# Substitutions in a nanobody against a Haloprofundus DUF7344 protein

Target, a DUF7344 domain-containing protein from Haloprofundus: MTHDDTRTTEAIPPRVQLNGVFVTLASTTRRWLLLDLIERSPREERTVSEELAAVWGVDRGRVQTQLRHVHLPKLVAAGYVQWDETTGEIRRGPALSEVEPVLQLLDDNADSLPGRWP

Starting nanobody: QVQLQESGGGLVQAGGSLRLSCAASGNVSSIYKYGWYRQAPGKEREFVAGIEGGSTDYADSVKGRFTISRDNAKNTVYLQMNSLKPEDTAVYYCAAVTSRRERAYWGQGTQVTVSS

Modelled complex:
């Protein structure tokens, strides 16, 4: 099986699947972080958690727990983020450029969205 | 850009009062909420008080003792701290959050020391 590489030709062509994009973007925290990384990368996990704590009006530790256990794993799995768990460094992932046009479209039309953007 | 400058910290005896000020400058029209946070040595930065559109919120440890307020004409937010305890000793930071991109901006902090 593995020596017959036709299994990869049965896979869906490599392109961003739109449903997966919107599932990943169904979190203010994840949209905030992706927009931030588009503007500046790398970021430091402690600094990001301090900024998000201010955005949500909560303790930094609560934000860091959600970031490490929920949000960063999802973003890494989608290829949007690279995360060094030891150093706390957060960088753009190889697939971020594929979701950036969606984020930009939403950002450009933020006044038409329900509620506060991101 | 938003810049924040805290003032009003100092040394005070337990039971005393202090009022902190945080003056905002720069793109202040984009700020929709302010907060006060504090960080004691060896501890994590924790939420103290926030103000958004007339609504206020407080950490349980300061409810009834601290009051956040703002003066929109001066672009200044205040933290009135009464019945101070040694446990309130920390560096106090002002934060502002803007409405677009929800960027957070921080002051440099002001030291509050409560002696018994």
């Amino acid at each position: 099986m593995t020596h017959d590489d036709t299994r990869t030709t049965e896979a869906i062509p490599p392109r961003v699947q739109l449903n997966g994009v919107f599932v990943t973007l169904a979190s203010t925290t994840r949209r905030w972080l992706l927009l931030d990384l588009i503007e500046r990368s790398p970021r430091e996990e402690r600094t990001v958690s301090e900024e998000l704590a201010a955005v949500w009006g909560v303790d930094r530790g609560r934000v860091q727990t959600q970031l490490r256990h929920v949000h960063l794993p999802k973003l890494v799995a989608a290829g949007y983020v690279q995360w060094d768990e030891t150093t706390g460094e957060i960088r753009r992932g190889p697939a971020l450029s594929e979701v950036e046009p969606v984020l930009q479209l939403l950002d450009d039309n933020a006044d038409s969205l329900p509620g506060r953007w991101p | 850009q938003v810049q924040l400058q805290e003032s009003g910290g100092g040394l005070v005896q337990a039971g005393g009062s202090l009022r902190l000020s945080c003056a905002a400058s720069g793109n202040v029209s984009s700020i929709y909420k302010y907060g006060w946070y504090r960080q004691a040595p060896g501890k994590e930065r924790e939420f103290v008080a926030g103000i958004e559109g007339g609504s206020t919120d407080y950490a349980d440890s300061v409810k009834g003792r601290f009051t956040i307020s703002r003066d929109n004409a001066k672009n200044t937010v205040y933290l009135q701290m009464n019945s101070l305890k040694p446990e309130d000793t920390a560096v106090y930071y002002c934060a502002a959050v803007t409405s677009r991109r929800e960027r957070a901006y921080w002051g440099q902090g002001t030291q509050v020391t409560v002696s018994s």

The site lay on the target's helices and neighbouring loops. It combined a nonpolar stretch at Ala53, Ala54 and Val55 with Trp32, Leu35 and charged residues including Glu39, Arg60, Asp107 and Arg116. The binder met it with all three CDR loops and part of its framework. Numbering is sequential along each chain, not by an antibody scheme.

All structures and binding outcomes here came from computation, not measurement. Each trial changed the parent, meaning the best design up to that point.

## Trial 1: p.Arg103Pro

Relative to the parent, p.Arg103Pro made the nanobody a far poorer predicted binder. Arg103, in CDR3, had formed a salt bridge with the target's Glu39, despite lying near the target's like-charged Arg40. The variant could not be placed reliably on the target. Proline removes the charge and constrains the backbone, and either might have mattered.

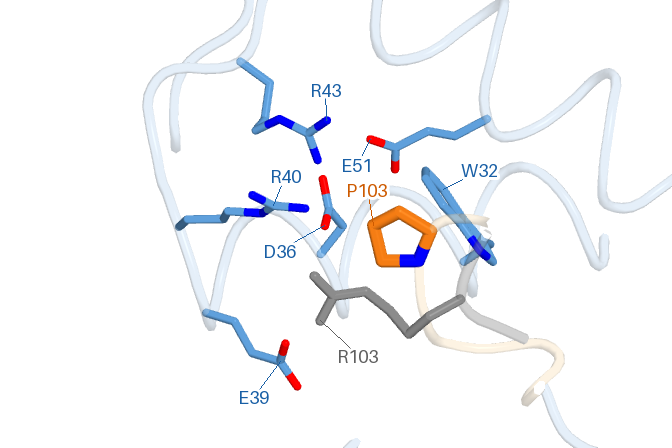
p.Arg103Pro laid onto the parent's pose near target Glu39 and Arg40, with the old side chain gray, the new one orange and target residues blue. Only one of the repeated predictions is pictured each time, with dashes for its possible hydrogen bonds; only those that persist from model to model count as bonds in the text.

## Trial 2: p.Arg101Val

The binder was changed by p.Arg101Val, and predicted binding was severely impaired. Arg101, in CDR3, had bridged to the target's Glu39 and Asp107, rested against Leu35 and hydrogen-bonded through its backbone to Trp32. No dependable pose emerged with valine, which is short and uncharged and presumably could not serve those acids.

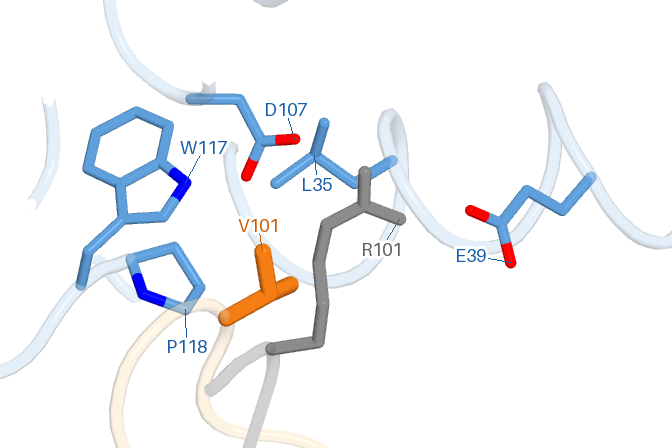
p.Arg101Val with target Leu35, Glu39 and Asp107.

## Trial 3: p.Arg100Tyr

Set against the parent, p.Arg100Tyr was predicted to bind better. Arg100, in CDR3, had hydrogen-bonded to the backbone of target Asp107, and tyrosine also bonded to that residue. New backbone-to-backbone bonds joined binder Arg45 to target Arg60 and binder Arg101 to target Trp117, suggesting that the whole binder sat more snugly. This variant became the parent.

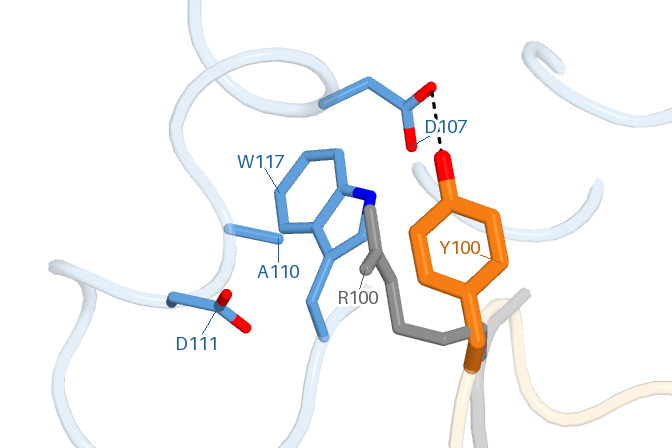
p.Arg100Tyr with target Asp107, Asp111 and Trp117.

## Trial 4: p.Ser55Asp

The sequence containing p.Ser55Asp was predicted to bind about as tightly as the parent. Neither serine nor aspartate at this CDR2 position held a lasting contact with the target. The bond from binder Arg101 to target Trp117 disappeared at no evident cost. Ser55 was retained.

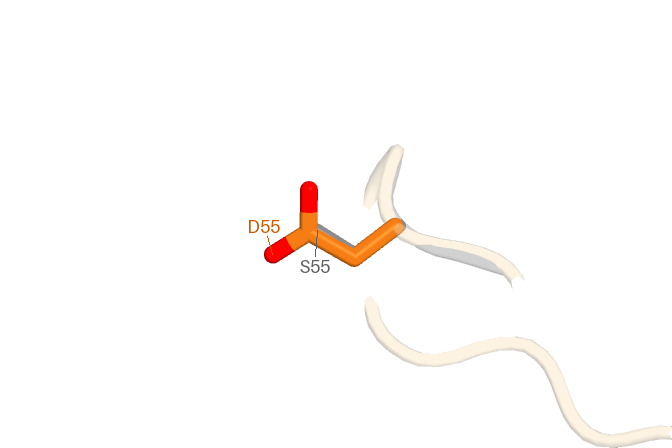
p.Ser55Asp, with no target residue close enough to draw.

## Trial 5: p.Glu102Tyr

With p.Glu102Tyr, binding was expected to be poorer. Glu102, in CDR3, had lain against the target's Val55 and Arg116 while its backbone bonded to Trp32. Tyrosine kept all of this and also reached the target's Thr28 and Pro118. The added contact did not help, perhaps because the ring crowded a confined space.

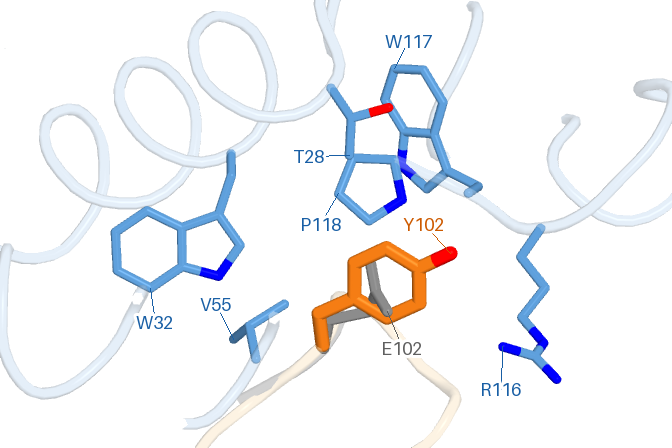
p.Glu102Tyr with target Thr28, Trp32, Val55, Arg116 and Pro118.

## Trial 6: p.Glu102Gly

For the p.Glu102Gly variant, predicted affinity rose. Glycine gave up the side-chain contacts with target Val55 and Arg116 but kept the backbone bond to Trp32.

Its neighbours shifted too. Binder Tyr100 switched its hydrogen bond from target Asp107 to Glu39, binder Arg101 settled against Asp107, and binder Arg103 against Arg40. Binder Lys33 stopped leaning on target Val55, and Arg101 lost its bond to target Trp117. Removing bulk plausibly let CDR3 fit the acidic patch better. This variant became the parent, carrying Tyr100 and Gly102.

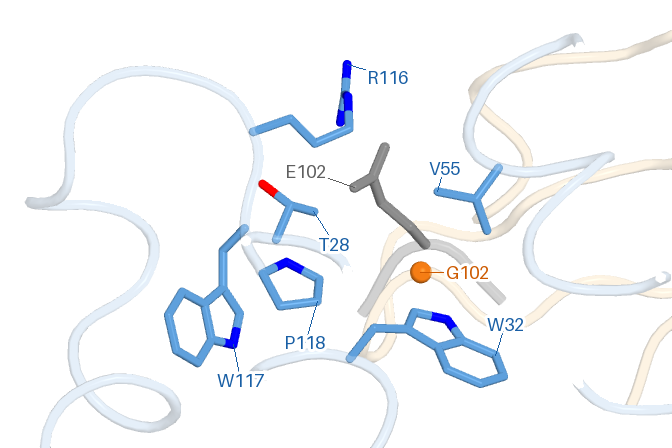
p.Glu102Gly with target Trp32, Val55 and Arg116.

## Trial 7: p.Tyr100Ile

Compared with the parent, p.Tyr100Ile gave a poorer predicted binder. Isoleucine cannot replace tyrosine's hydrogen bond to target Glu39, and it found no persistent contact of its own. The backbone bonds from binder Arg45 to target Arg60 and binder Arg101 to target Trp32 also went, as did the close fit of binder Tyr37 against target Ala53.

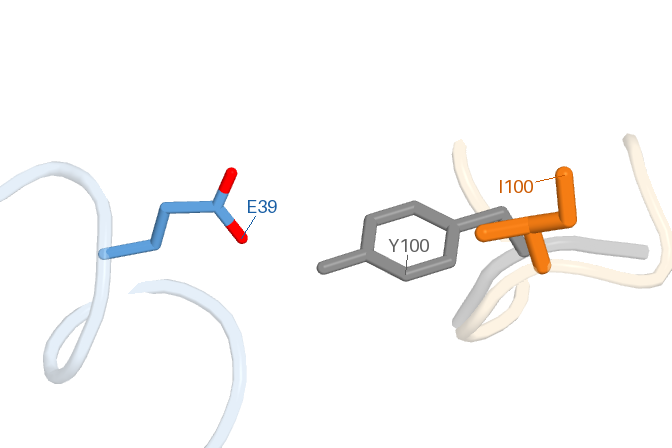
p.Tyr100Ile with target Glu39.

## Trial 8: p.Tyr100His

The substitution p.Tyr100His brought a large impairment in modelled binding. Histidine only grazed target Asp107 and made no bond to Glu39, and binder Arg45 again let go of target Arg60. A polar ring was apparently not enough without tyrosine's reach, though the contacts did not explain the size of the drop.

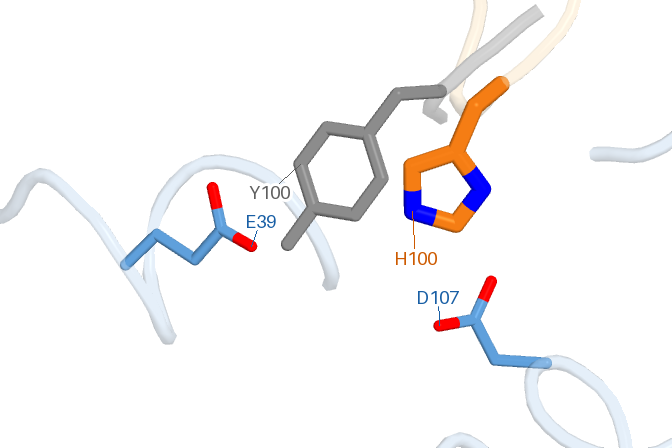
p.Tyr100His with target Glu39 and Asp107.

## Trial 9: p.Val97Leu

Against the parent, p.Val97Leu came out far worse in prediction. Like valine, leucine at this CDR3 position touched the target's Ala54 and Val55. However, binder Lys33 and Tyr37 lost their hydrogen bonds to the backbone of target Val55 and Ala53, respectively, although binder Arg103 drew closer to target Glu39. The longer side chain may have wedged the binder away from the helix.

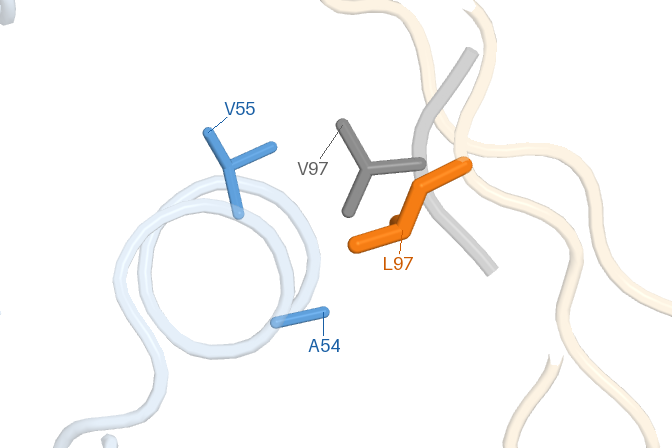
p.Val97Leu with target Ala54 and Val55.

## Trial 10: p.Arg101Lys

The sequence containing p.Arg101Lys was predicted to bind far more loosely. Lysine preserved the salt bridges to target Glu39 and Asp107, but lost the close fit against Leu35 and Asp107 and the backbone bond to Trp32. Binder Tyr100 also parted from target Glu39, and binder Tyr37 loosened against target Ala53. Charge alone seemed insufficient without arginine's broad, flat guanidinium group.

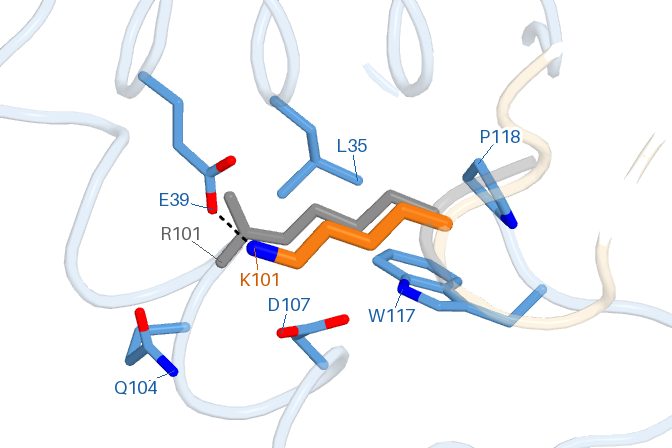
p.Arg101Lys with target Leu35, Glu39 and Asp107.

## Trial 11: p.Gly102Ala

With p.Gly102Ala, binding was expected to be comparable. Alanine kept the backbone bond to target Trp32 and added contact with Val55 and Pro118. There appeared to be room for a methyl group, but no reward for it. Gly102 stayed.

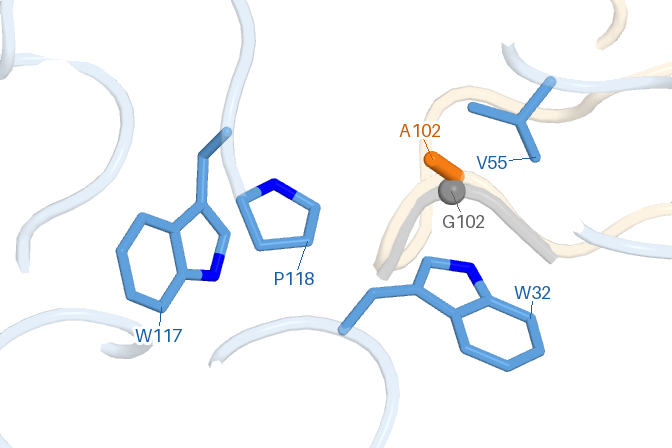
p.Gly102Ala with target Trp32, Val55 and Pro118.

## Trial 12: p.Arg103Asn

For the p.Arg103Asn variant, predicted affinity fell steeply. Arginine had paired with target Glu39 and lain against Arg40, whereas the shorter, neutral asparagine engaged nothing consistently. Binder Tyr100 lost Glu39 as well. Any relief from repulsion by target Arg40 was apparently outweighed by losing the salt bridge.

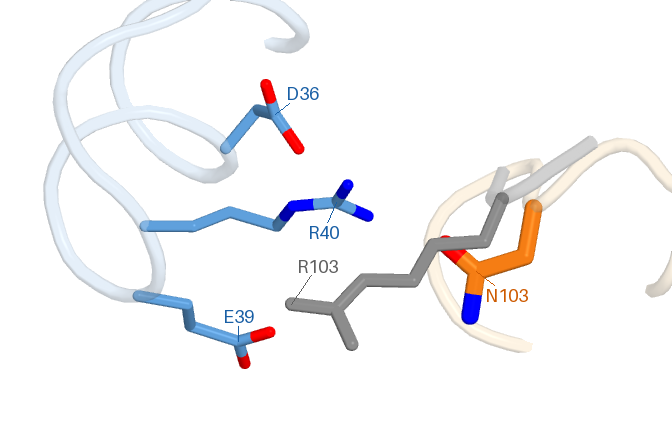
p.Arg103Asn with target Asp36, Glu39 and Arg40.

## Trial 13: p.Val97Thr

Relative to the parent, p.Val97Thr made a far poorer predicted binder. Threonine, close to valine in shape, still touched target Val55 but exchanged nonpolar contact with Ala54 for a hydrogen bond to its backbone. Burying a hydroxyl on this nonpolar patch probably cost more than the bond repaid.

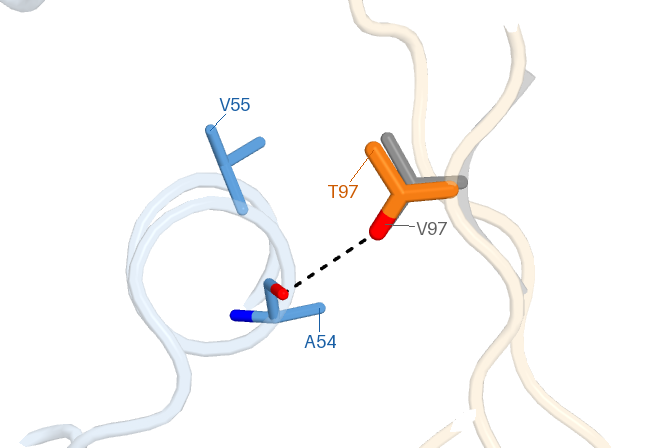
p.Val97Thr with target Ala54 and Val55.

## Trial 14: p.Arg101Tyr

The binder was changed by p.Arg101Tyr, and predicted binding suffered heavily. The pose became too uncertain to read contacts from. Tyrosine is large and flat but neutral, so it could not have reproduced arginine's salt bridges to target Glu39 and Asp107. Together with valine and lysine, it suggested that the position needed both charge and shape.

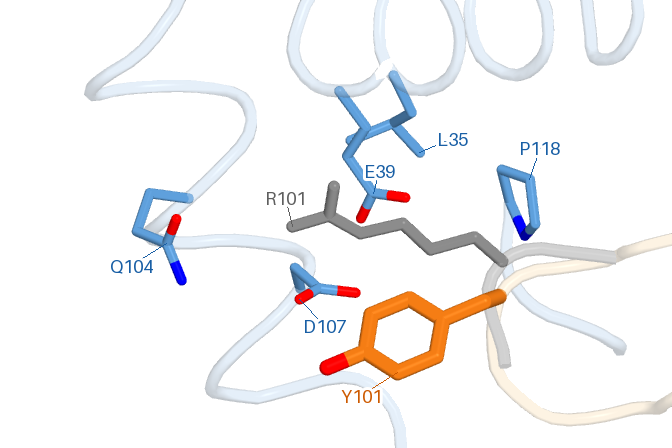
p.Arg101Tyr with target Leu35, Glu39 and Asp107.

## Trial 15: p.Lys33Trp

Set beside the parent, p.Lys33Trp was predicted to bind worse. Lys33, in CDR1, had hydrogen-bonded to the backbone of target Val55, while tryptophan instead lay against Ala54 and Gly57. Binder Tyr37 gained a bond to the backbone of target Val58, but binder Arg45 lost target Arg60 and binder Trp106 lost target Ala54. The bulky ring may have displaced the framework.

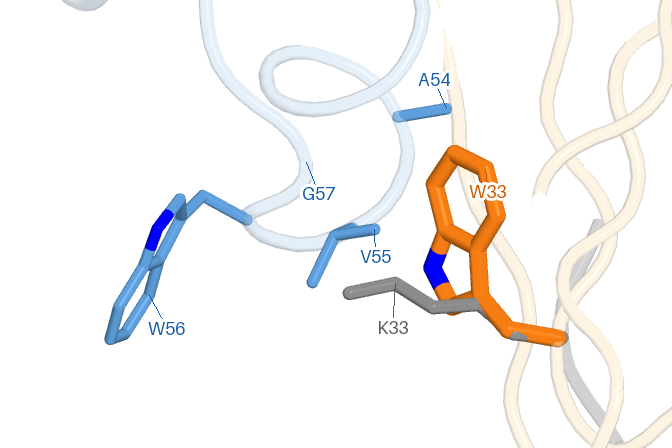
p.Lys33Trp with target Ala54, Val55 and Gly57.

## Trial 16: p.Arg103Val

The sequence containing p.Arg103Val bound far more loosely in the prediction. Valine made no sustained contact, forfeiting the salt bridge to target Glu39. Binder Tyr100 returned from Glu39 to target Asp107 and binder Arg101 regained target Trp117, while binder Tyr37 and Arg45 lost contacts with target Ala53 and Arg60. As with proline and asparagine, the missing long, positive side chain was the likely cause.

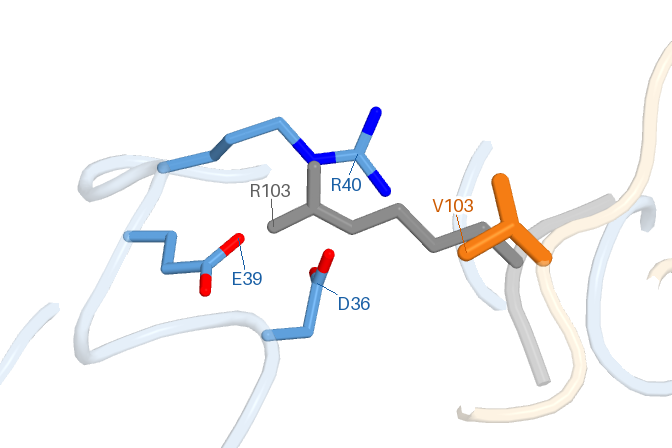
p.Arg103Val with target Asp36, Glu39 and Arg40.

## Trial 17: p.Ser55Arg

With p.Ser55Arg, binding was again expected to be comparable. Arginine, like serine, stayed out of regular contact with the target. Neither charge had mattered here, consistent with a position outside the interface, and the parent was kept.

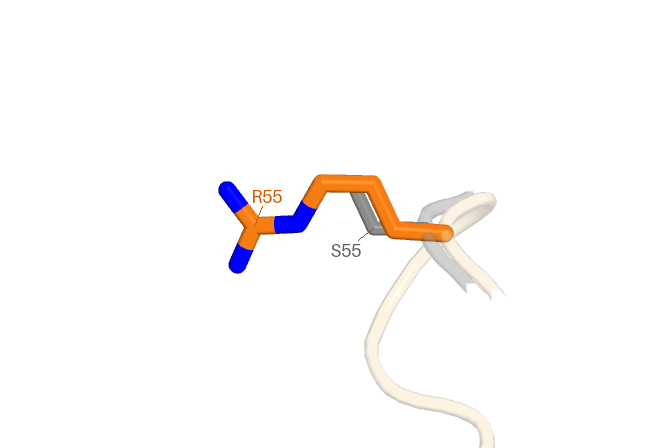
p.Ser55Arg, with no target residue near enough to draw.

## The final design: p.Arg100Tyr/p.Glu102Gly

The best design overall came from trial 6. It was predicted to bind far better than the starting nanobody, and its interface was modelled with confidence.

Final sequence: QVQLQESGGGLVQAGGSLRLSCAASGNVSSIYKYGWYRQAPGKEREFVAGIEGGSTDYADSVKGRFTISRDNAKNTVYLQMNSLKPEDTAVYYCAAVTSYRGRAYWGQGTQVTVSS

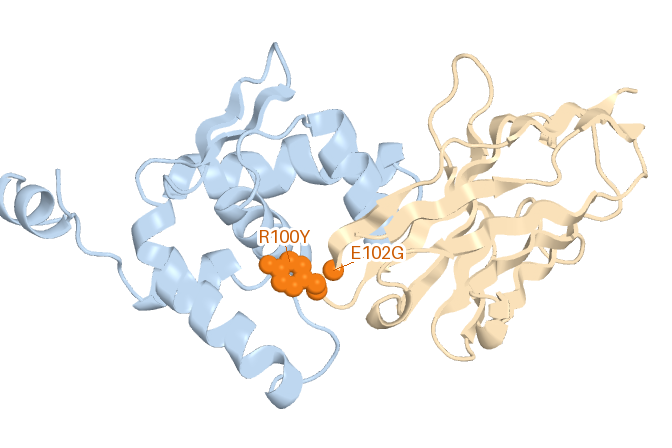
The final complex, with the target pale blue, the binder pale orange and the changed side chains of p.Arg100Tyr/p.Glu102Gly as orange spheres.

## What the target wants from a binder

The predictions favored a CDR3 organized around the target's Glu39 and Asp107. Binder positions 101 and 103 did best as arginine, and even lysine was a poor substitute at 101. Position 100 favored tyrosine, whose hydroxyl could reach either acid. Position 102 favored glycine or alanine, with the backbone bonded to target Trp32.

Against the target's Ala54 and Val55, the predictions favored a compact, nonpolar valine at binder position 97, with Lys33 bonding to the target's backbone nearby. Binder Tyr37, Phe47 and Trp106 supplied framework contacts, and binder Glu44 and Glu52 paired with target Arg60 and Arg116, though none of these was varied. Binder position 55 tolerated either charge.

The changes to avoid, by these predictions, were replacing either arginine, removing tyrosine's reach at 100, adding length or polarity at 97, and putting a bulky ring at 33 or 102. Keeping the surrounding interface seated appeared to matter more than adding contacts at any one position.